# Nanobody variants against the UPF0223 protein GCM10007971_20360

The starting design was a 124-residue nanobody (VHH) directed at the UPF0223 protein GCM10007971_20360 from Bacilli. All structures and binding effects were computed, and none was tested by experiment.

Target sequence: MSYSYPIDETWSQQEIVDVVNFFNLIEQAYENQVRRDDIIALYRRFKEIVPSKSEEKQLFATFTKASGYAPYPVVKQARNPEVKNIRM

Starting design: EVQLVESGGGLVQPGGSLRLSCAASGFTFSRRSMSWVRQAPGKGLEWIGRINAKGATLYNPSLESLVTISRDNSKNTLYLQMNSLRAEDTATYYCARTDGPTLAIDYIKGLGVWGQGTTVTVSS

Here is the predicted structure of the unmutated complex.
């Protein structure tokens, strides 16, 4: 079984890289650990690229179906400023 | 101690197939993403692909038609199946474990544990 990160072909090369890096960080939160600040930085960049909540939900659902990892719990933990590292 | 040991390399004819294995020990293999990377003689490292703990795979697009990555968590073993091999696929092949987060799309940078490699030579 294989997957790819969900991307939109209308994005620039840099935008594709930034979205892929965000999803990579989500995977690392489940499999190892990540810094809260890194999640916050990449999620902010993701929202600049994907401001629509509807499109965000669709991309997150596509990613979860493909990878098995849900991004929202990681983003939710990152909202707590007292958390330094996230390990799901 | 964490160890990764590749095996299955050797001489193969053009058009042939080969399956490489990577035996893992010293960590919870079933929870970790694993990658295959290769290095042709005199060249830099080329990332082949990654398989996450749930079995989902991501491939270097230039190699996707050539390779299949799989894992057997009951045997702590990572596999690389290669088909339709060509001379340019001659390289040392490494398995590696993802050890850290990265802010960039650099599939090699985050690999912290590496095997010693197994050499594949494709020659007529």
């Amino acid at each position: 079984m294989s997957y790819s990160y969900p991307i939109d072909e209308t994005w620039s090369q840099q935008e594709i890289v930034d979205v892929v890096n965000f999803f990579n960080l989500i995977e690392q939160a489940y499999e190892n650990q990540v810094r809260r600040d890194d999640i916050i930085a990449l999620y902010r960049r993701f929202k600049e690229i994907v401001p629509s909540k509807s499109e965000e939900k669709q991309l997150f659902a596509t990613f979860t179906k493909a990878s098995g990892y849900a991004p929202y719990p990681v983003v939710k933990q990152a909202r707590n400023p007292e958390v330094k590292n996230i390990r799901m | 101690e964490v160890q990764l040991v590749e095996s299955g390399g050797g001489l193969v004819q053009p058009g042939g197939s080969l399956r490489l294995s990577c035996a893992a020990s010293g960590f919870t293999f079933s929870r970790r993403s694993m990658s295959w990377v290769r290095q042709a003689p005199g060249k830099g490292l080329e990332w082949i692909g990654r398989i996450n703990a749930k079995g989902a795979t991501l491939y270097n697009p230039s190699l996707e038609s050539l390779v299949t990555i799989s894992r057997d968590n009951s045997k702590n073993t990572l596999y690389l199946q290669m088909n339709s091999l060509r001379a340019e696929d001659t390289a040392t092949y490494y398995c590696a474990r993802t050890d850290g987060p990265t802010l960039a799309i650099d599939y090699i940078k985050g690999l912290g544990v590496w095997g010693q490699g197994t050499t594949v030579t494709v020659s007529s």

Numbering runs sequentially along each chain, not by an antibody scheme. Residues belong to the binder unless assigned to the target.

In CDR1, S33 hydrogen-bonded to target E31 through both backbone and side chain, and R32 lay against target N32. In CDR2, R50 formed a salt bridge with target E27, N52 and K54 met the target's S67–Y69 stretch, and T57 paired backbone to backbone with target M1 and Y3. CDR3 lay along a helix, with P101 on target L25 and I105 on target V17.

## 1. L103Y

What L103Y did, basically, was boost predicted binding. In CDR3, leucine had only grazed target N21, whereas tyrosine rested against it, perhaps because the ring offers a broader surface. L58 also gained contact with target Y3, and P101 with target Q28. This mutant became the incumbent, the best design so far.

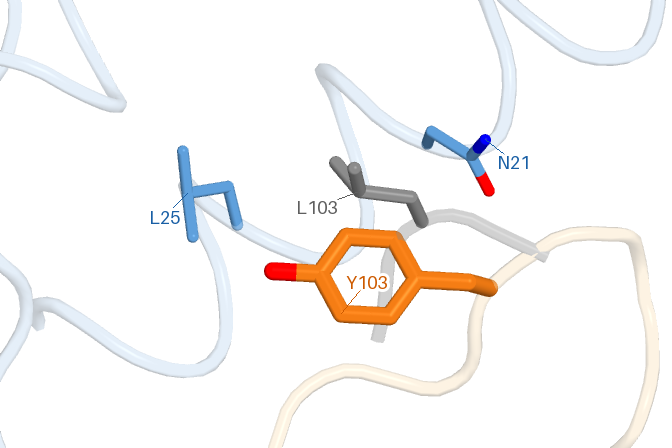
L103Y near target N21 and L25, with the old binder laid onto the new pose (old side chain gray, new one orange, target residues blue). Throughout, dashed lines are the polar contacts of just the one model drawn; the text counts only contacts that most of the models share.

## 2. R32H and A53Y

With R32H and A53Y introduced, binding was predicted to weaken relative to the incumbent. R32 had leaned on target N32, and the backbone of A53 in CDR2 had hydrogen-bonded to target E31. The mutant could not be placed reliably, and the loss could not be assigned to either mutation.

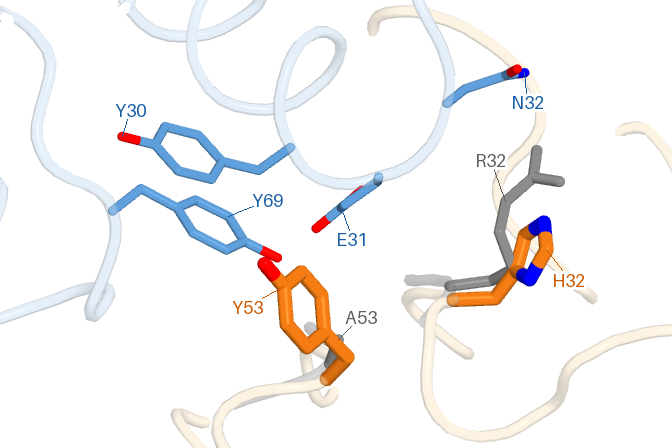
A53Y and R32H with target Y30, E31, N32 and Y69.

## 3. T102P

Introducing T102P kept predicted affinity about the same, and the incumbent stayed. This CDR3 threonine had made backbone and side-chain hydrogen bonds to target N24. Proline simply rested against that residue, and Y103 lost its packing with target N21. Loop stiffening may have offset these losses.

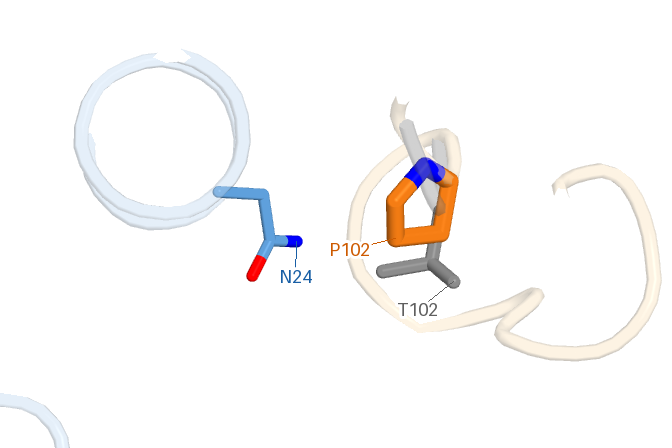
T102P beside target N24.

## 4. P101G and Y107F

Computed scoring of P101G with Y107F placed this CDR3 pair about level with the incumbent, which was retained. Glycine traded proline's packing against target L25 and Q28 for a backbone hydrogen bond to target N24. Y107 had brushed target Y5, V20 and N24, while phenylalanine made no consistent contact.

Elsewhere, A53 gained packing with target E31, T102 lost its backbone bond to target N24, and Y103 stopped packing against target N21. Gains and losses appeared to cancel.

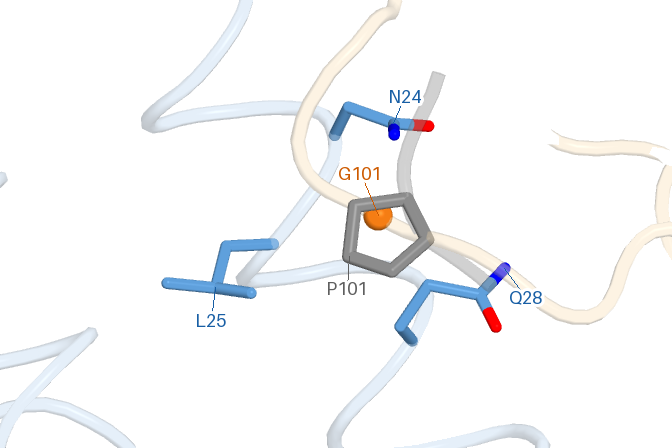
P101G with target N24, L25 and Q28.

## 5. S33T and N52Q

Note on S33T with N52Q: predicted affinity fell far below the incumbent's. S33 had bonded to target E31, while N52 had bonded to the backbone of target S67 and lain against target Y69. Both replacements kept the polar group but added a carbon, and no dependable pose emerged, suggesting a tight fit at one or both sites.

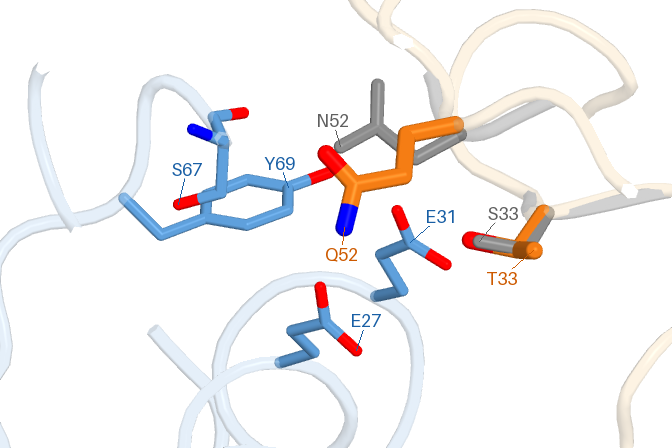
N52Q and S33T, laid onto the earlier design's pose, with target E27, E31, S67 and Y69.

## 6. S33T

What S33T did alone was reduce predicted binding, again leaving the pose uncertain. Threonine retains a hydroxyl, but its extra methyl may have disturbed the hydrogen bonding to target E31. The drop from the incumbent was smaller than for the preceding pair, implying that N52Q had added a cost there.

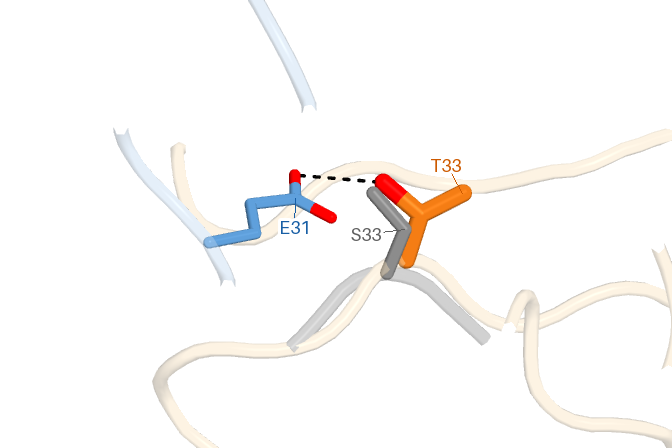
S33T beside target E31.

## 7. S33Q and A104S

Once S33Q and A104S were introduced, binding was expected to be far weaker than the incumbent's. Glutamine lengthened the side chain facing target E31, and serine added a hydroxyl in CDR3, where the A104 backbone had bonded to target N21. No trustworthy pose resulted. The S33T result made position 33 a suspect, but A104S could also have contributed.

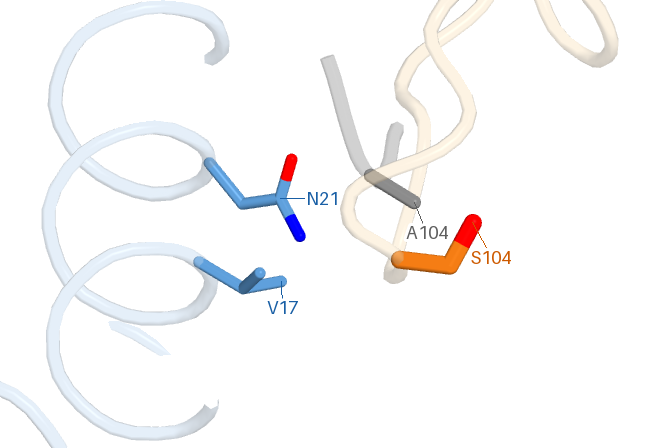
A104S with target V17 and N21.

## 8. N52F and Y107M

Introducing N52F and Y107M sharply lowered predicted affinity, and the incumbent stood. Phenylalanine cannot make asparagine's side-chain hydrogen bond to the backbone of target S67, while methionine replaced a ring that had only skimmed the target. Position 52 seemed the likelier cause, but the pose was unresolved and neither mutation was tried alone.

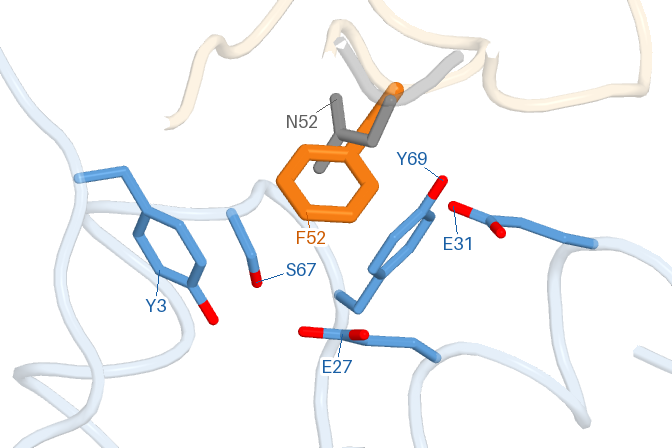
N52F with target Y3, E27, E31, S67 and Y69.

## 9. A53G

Computed scoring of A53G placed it above the incumbent. Glycine kept the backbone hydrogen bond to target E31. Nearby, K54 picked up packing with target G68 and A56 with target S67, although P101 lost its packing with target Q28. Removing the methyl may have let CDR2 settle closer to the target loop. A53G was carried forward with L103Y.

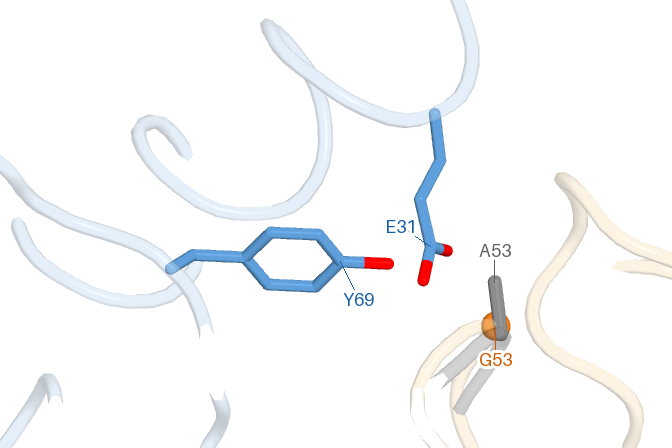
A53G with target E31 and Y69.

## 10. S33N

Note on S33N: predicted affinity dropped steeply from the new incumbent's. An amide replaced the hydroxyl that had bonded to target E31, and the binder found no convincing position. Threonine, glutamine and asparagine can all hydrogen-bond, so serine's small size probably mattered too.

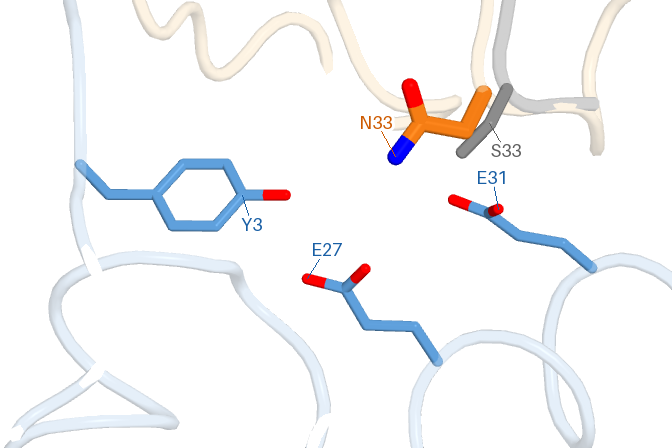
S33N with target Y3, E27 and E31.

## 11. R31V

In essence, R31V reduced predicted binding, and it was not kept. In CDR1, R31 had hydrogen-bonded to the backbone of target Y30, despite sitting near the like charge of target R87. Valine removed both interactions and only grazed target E31 and Y69. Arginine's reach and hydrogen bond apparently outweighed the repulsion.

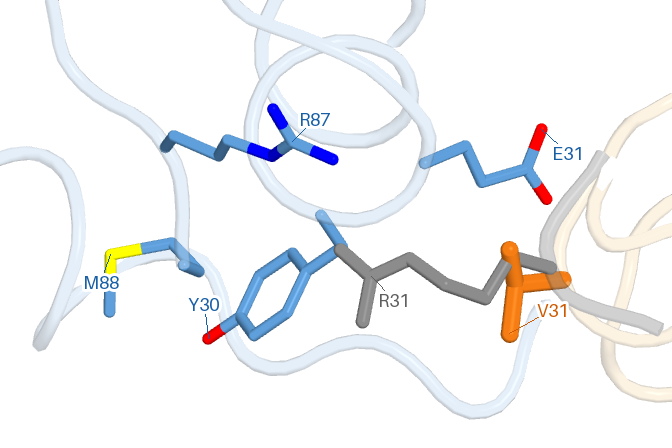
R31V with target Y30, E31, R87 and M88.

## 12. K54R and P101G

With K54R and P101G introduced, binding was predicted to improve greatly. In CDR2, arginine preserved lysine's packing against target G68 and Y69 and added a hydrogen bond to the target G68 backbone, a natural partner for a guanidinium group. In CDR3, glycine gave up proline's packing with target L25, while T102 settled against target N21 and L25. R50 gained a hydrogen bond to target Y3, and D99 lost its backbone bond to target N32.

P101G had been roughly neutral alongside Y107F, which hinted at a role for K54R, but neither was isolated. Both entered the incumbent.

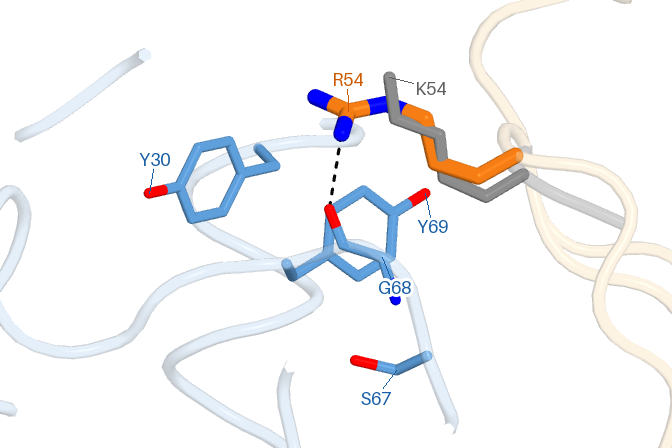
K54R with target Y30, S67, G68 and Y69.

## 13. R32H and A104M

Introducing R32H and A104M lowered predicted affinity far below the incumbent's. R32 had bonded to the backbone of target E31 and rested on target N32. A104 had sat against target V17, with backbone bonds to target N21 and N24. Histidine may have lacked reach, or methionine may have crowded the helix, but there was no reliable pose to check.

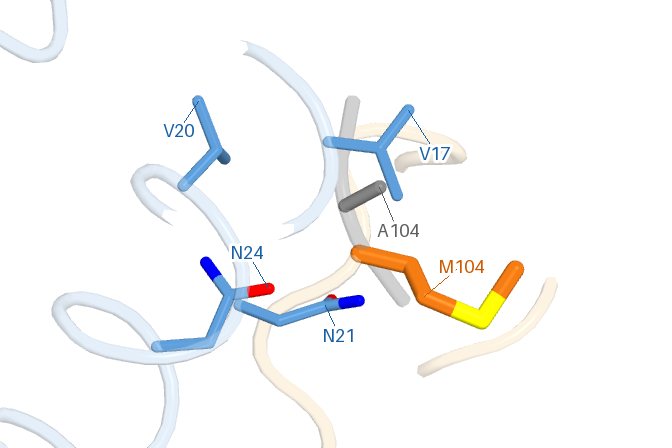
A104M, laid onto the earlier design's pose, with target V17, V20, N21 and N24.

## 14. G100L

Computed scoring of G100L placed it far below the incumbent. Leucine, like glycine, hardly met target Q28, and the changes came further along CDR3. T102 lost its packing with target N21 and L25, and Y103 lost its backbone bond to target N24, although I105 gained contact with target V17. Glycine may have allowed a loop shape that seats its neighbors on the helix.

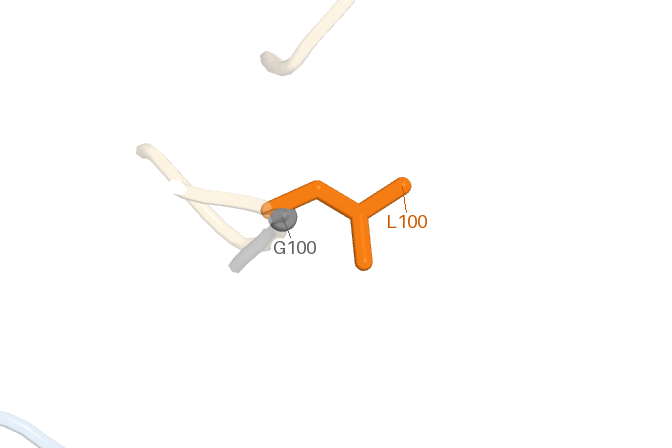
G100L, with no target residue near enough to be drawn.

## 15. T98R and G100S

Note on T98R with G100S: predicted affinity weakened relative to the incumbent. In CDR3, T98 had only brushed target Q28, whereas arginine hydrogen-bonded to target N24 and formed a salt bridge with target E27. Position 100 remained at the margin of target Q28.

However, G53 lost its backbone bond to target E31, and Y103 lost both its backbone bond to target N21 and its packing with target N24. These losses, which either mutation could have caused, seemed to outweigh the new polar contacts.

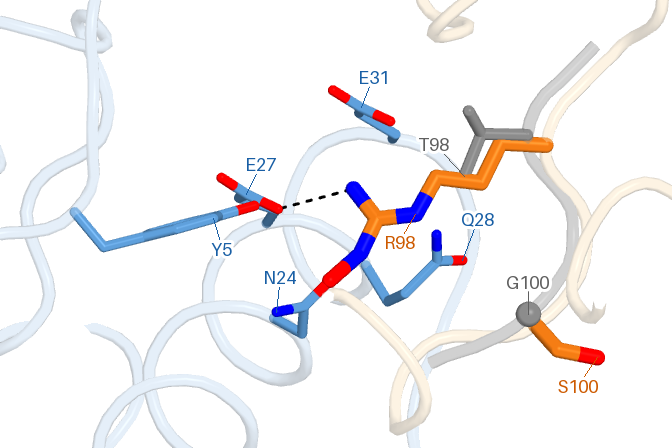
T98R and G100S with target Y5, N24, E27, Q28 and E31.

## 16. R32H

What R32H did by itself was cut predicted binding severely, leaving the incumbent in place. The mutant had no well-defined pose. Histidine is shorter than arginine and mostly neutral, and it probably could not maintain the bond to the target E31 backbone and the packing against target N32. This could account for the losses in both earlier R32H pairs, leaving the effects of A53Y and A104M unknown.

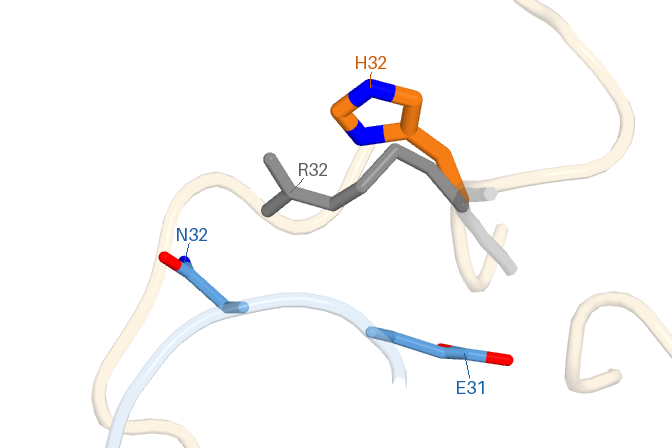
R32H with target E31 and N32.

## The final design and what the target wants

The best design was mutant 12, carrying L103Y, A53G, K54R and P101G. Its predicted binding ranked far above the starting design's, and its interface was modeled with confidence.

Final sequence: EVQLVESGGGLVQPGGSLRLSCAASGFTFSRRSMSWVRQAPGKGLEWIGRINGRGATLYNPSLESLVTISRDNSKNTLYLQMNSLRAEDTATYYCARTDGGTYAIDYIKGLGVWGQGTTVTVSS

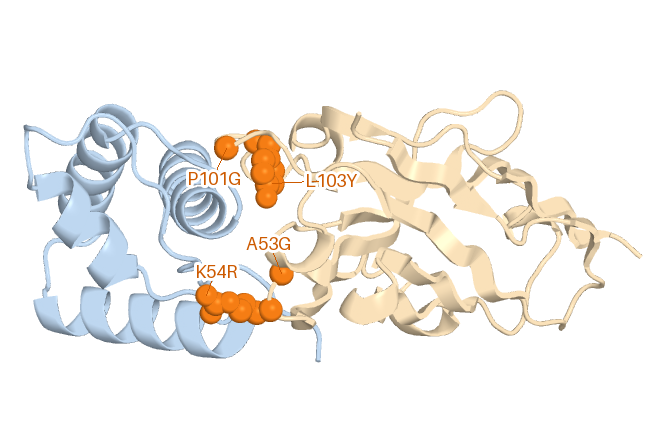
The whole final complex, with the target pale blue, the binder pale orange and side chains that differ from the start as orange spheres.

Around target Y30–N32, the predictions favor arginines at binder positions 31 and 32 and a small serine at 33, hydrogen-bonded to target E31. Along target S67–Y69, they favor a compact N52, glycine at 53 and arginine at 54, the last assessed only together with G101. R50, paired with target E27, and T57, bonded to the target's N-terminal backbone, also carry the modeled interface but were never varied.

On the target helix spanning V17–Q28, the predictions favor glycine at binder position 100 and tyrosine at 103, with the backbones of Y103 and A104 bonded to target N21 and N24. Positions 101 and 102 appeared more tolerant.

The predictions argue against enlarging S33, shortening R31 or R32, and putting bulk at position 100. Paired mutants also caution against enlarging N52, and against adding a salt bridge at the expense of existing backbone hydrogen bonds.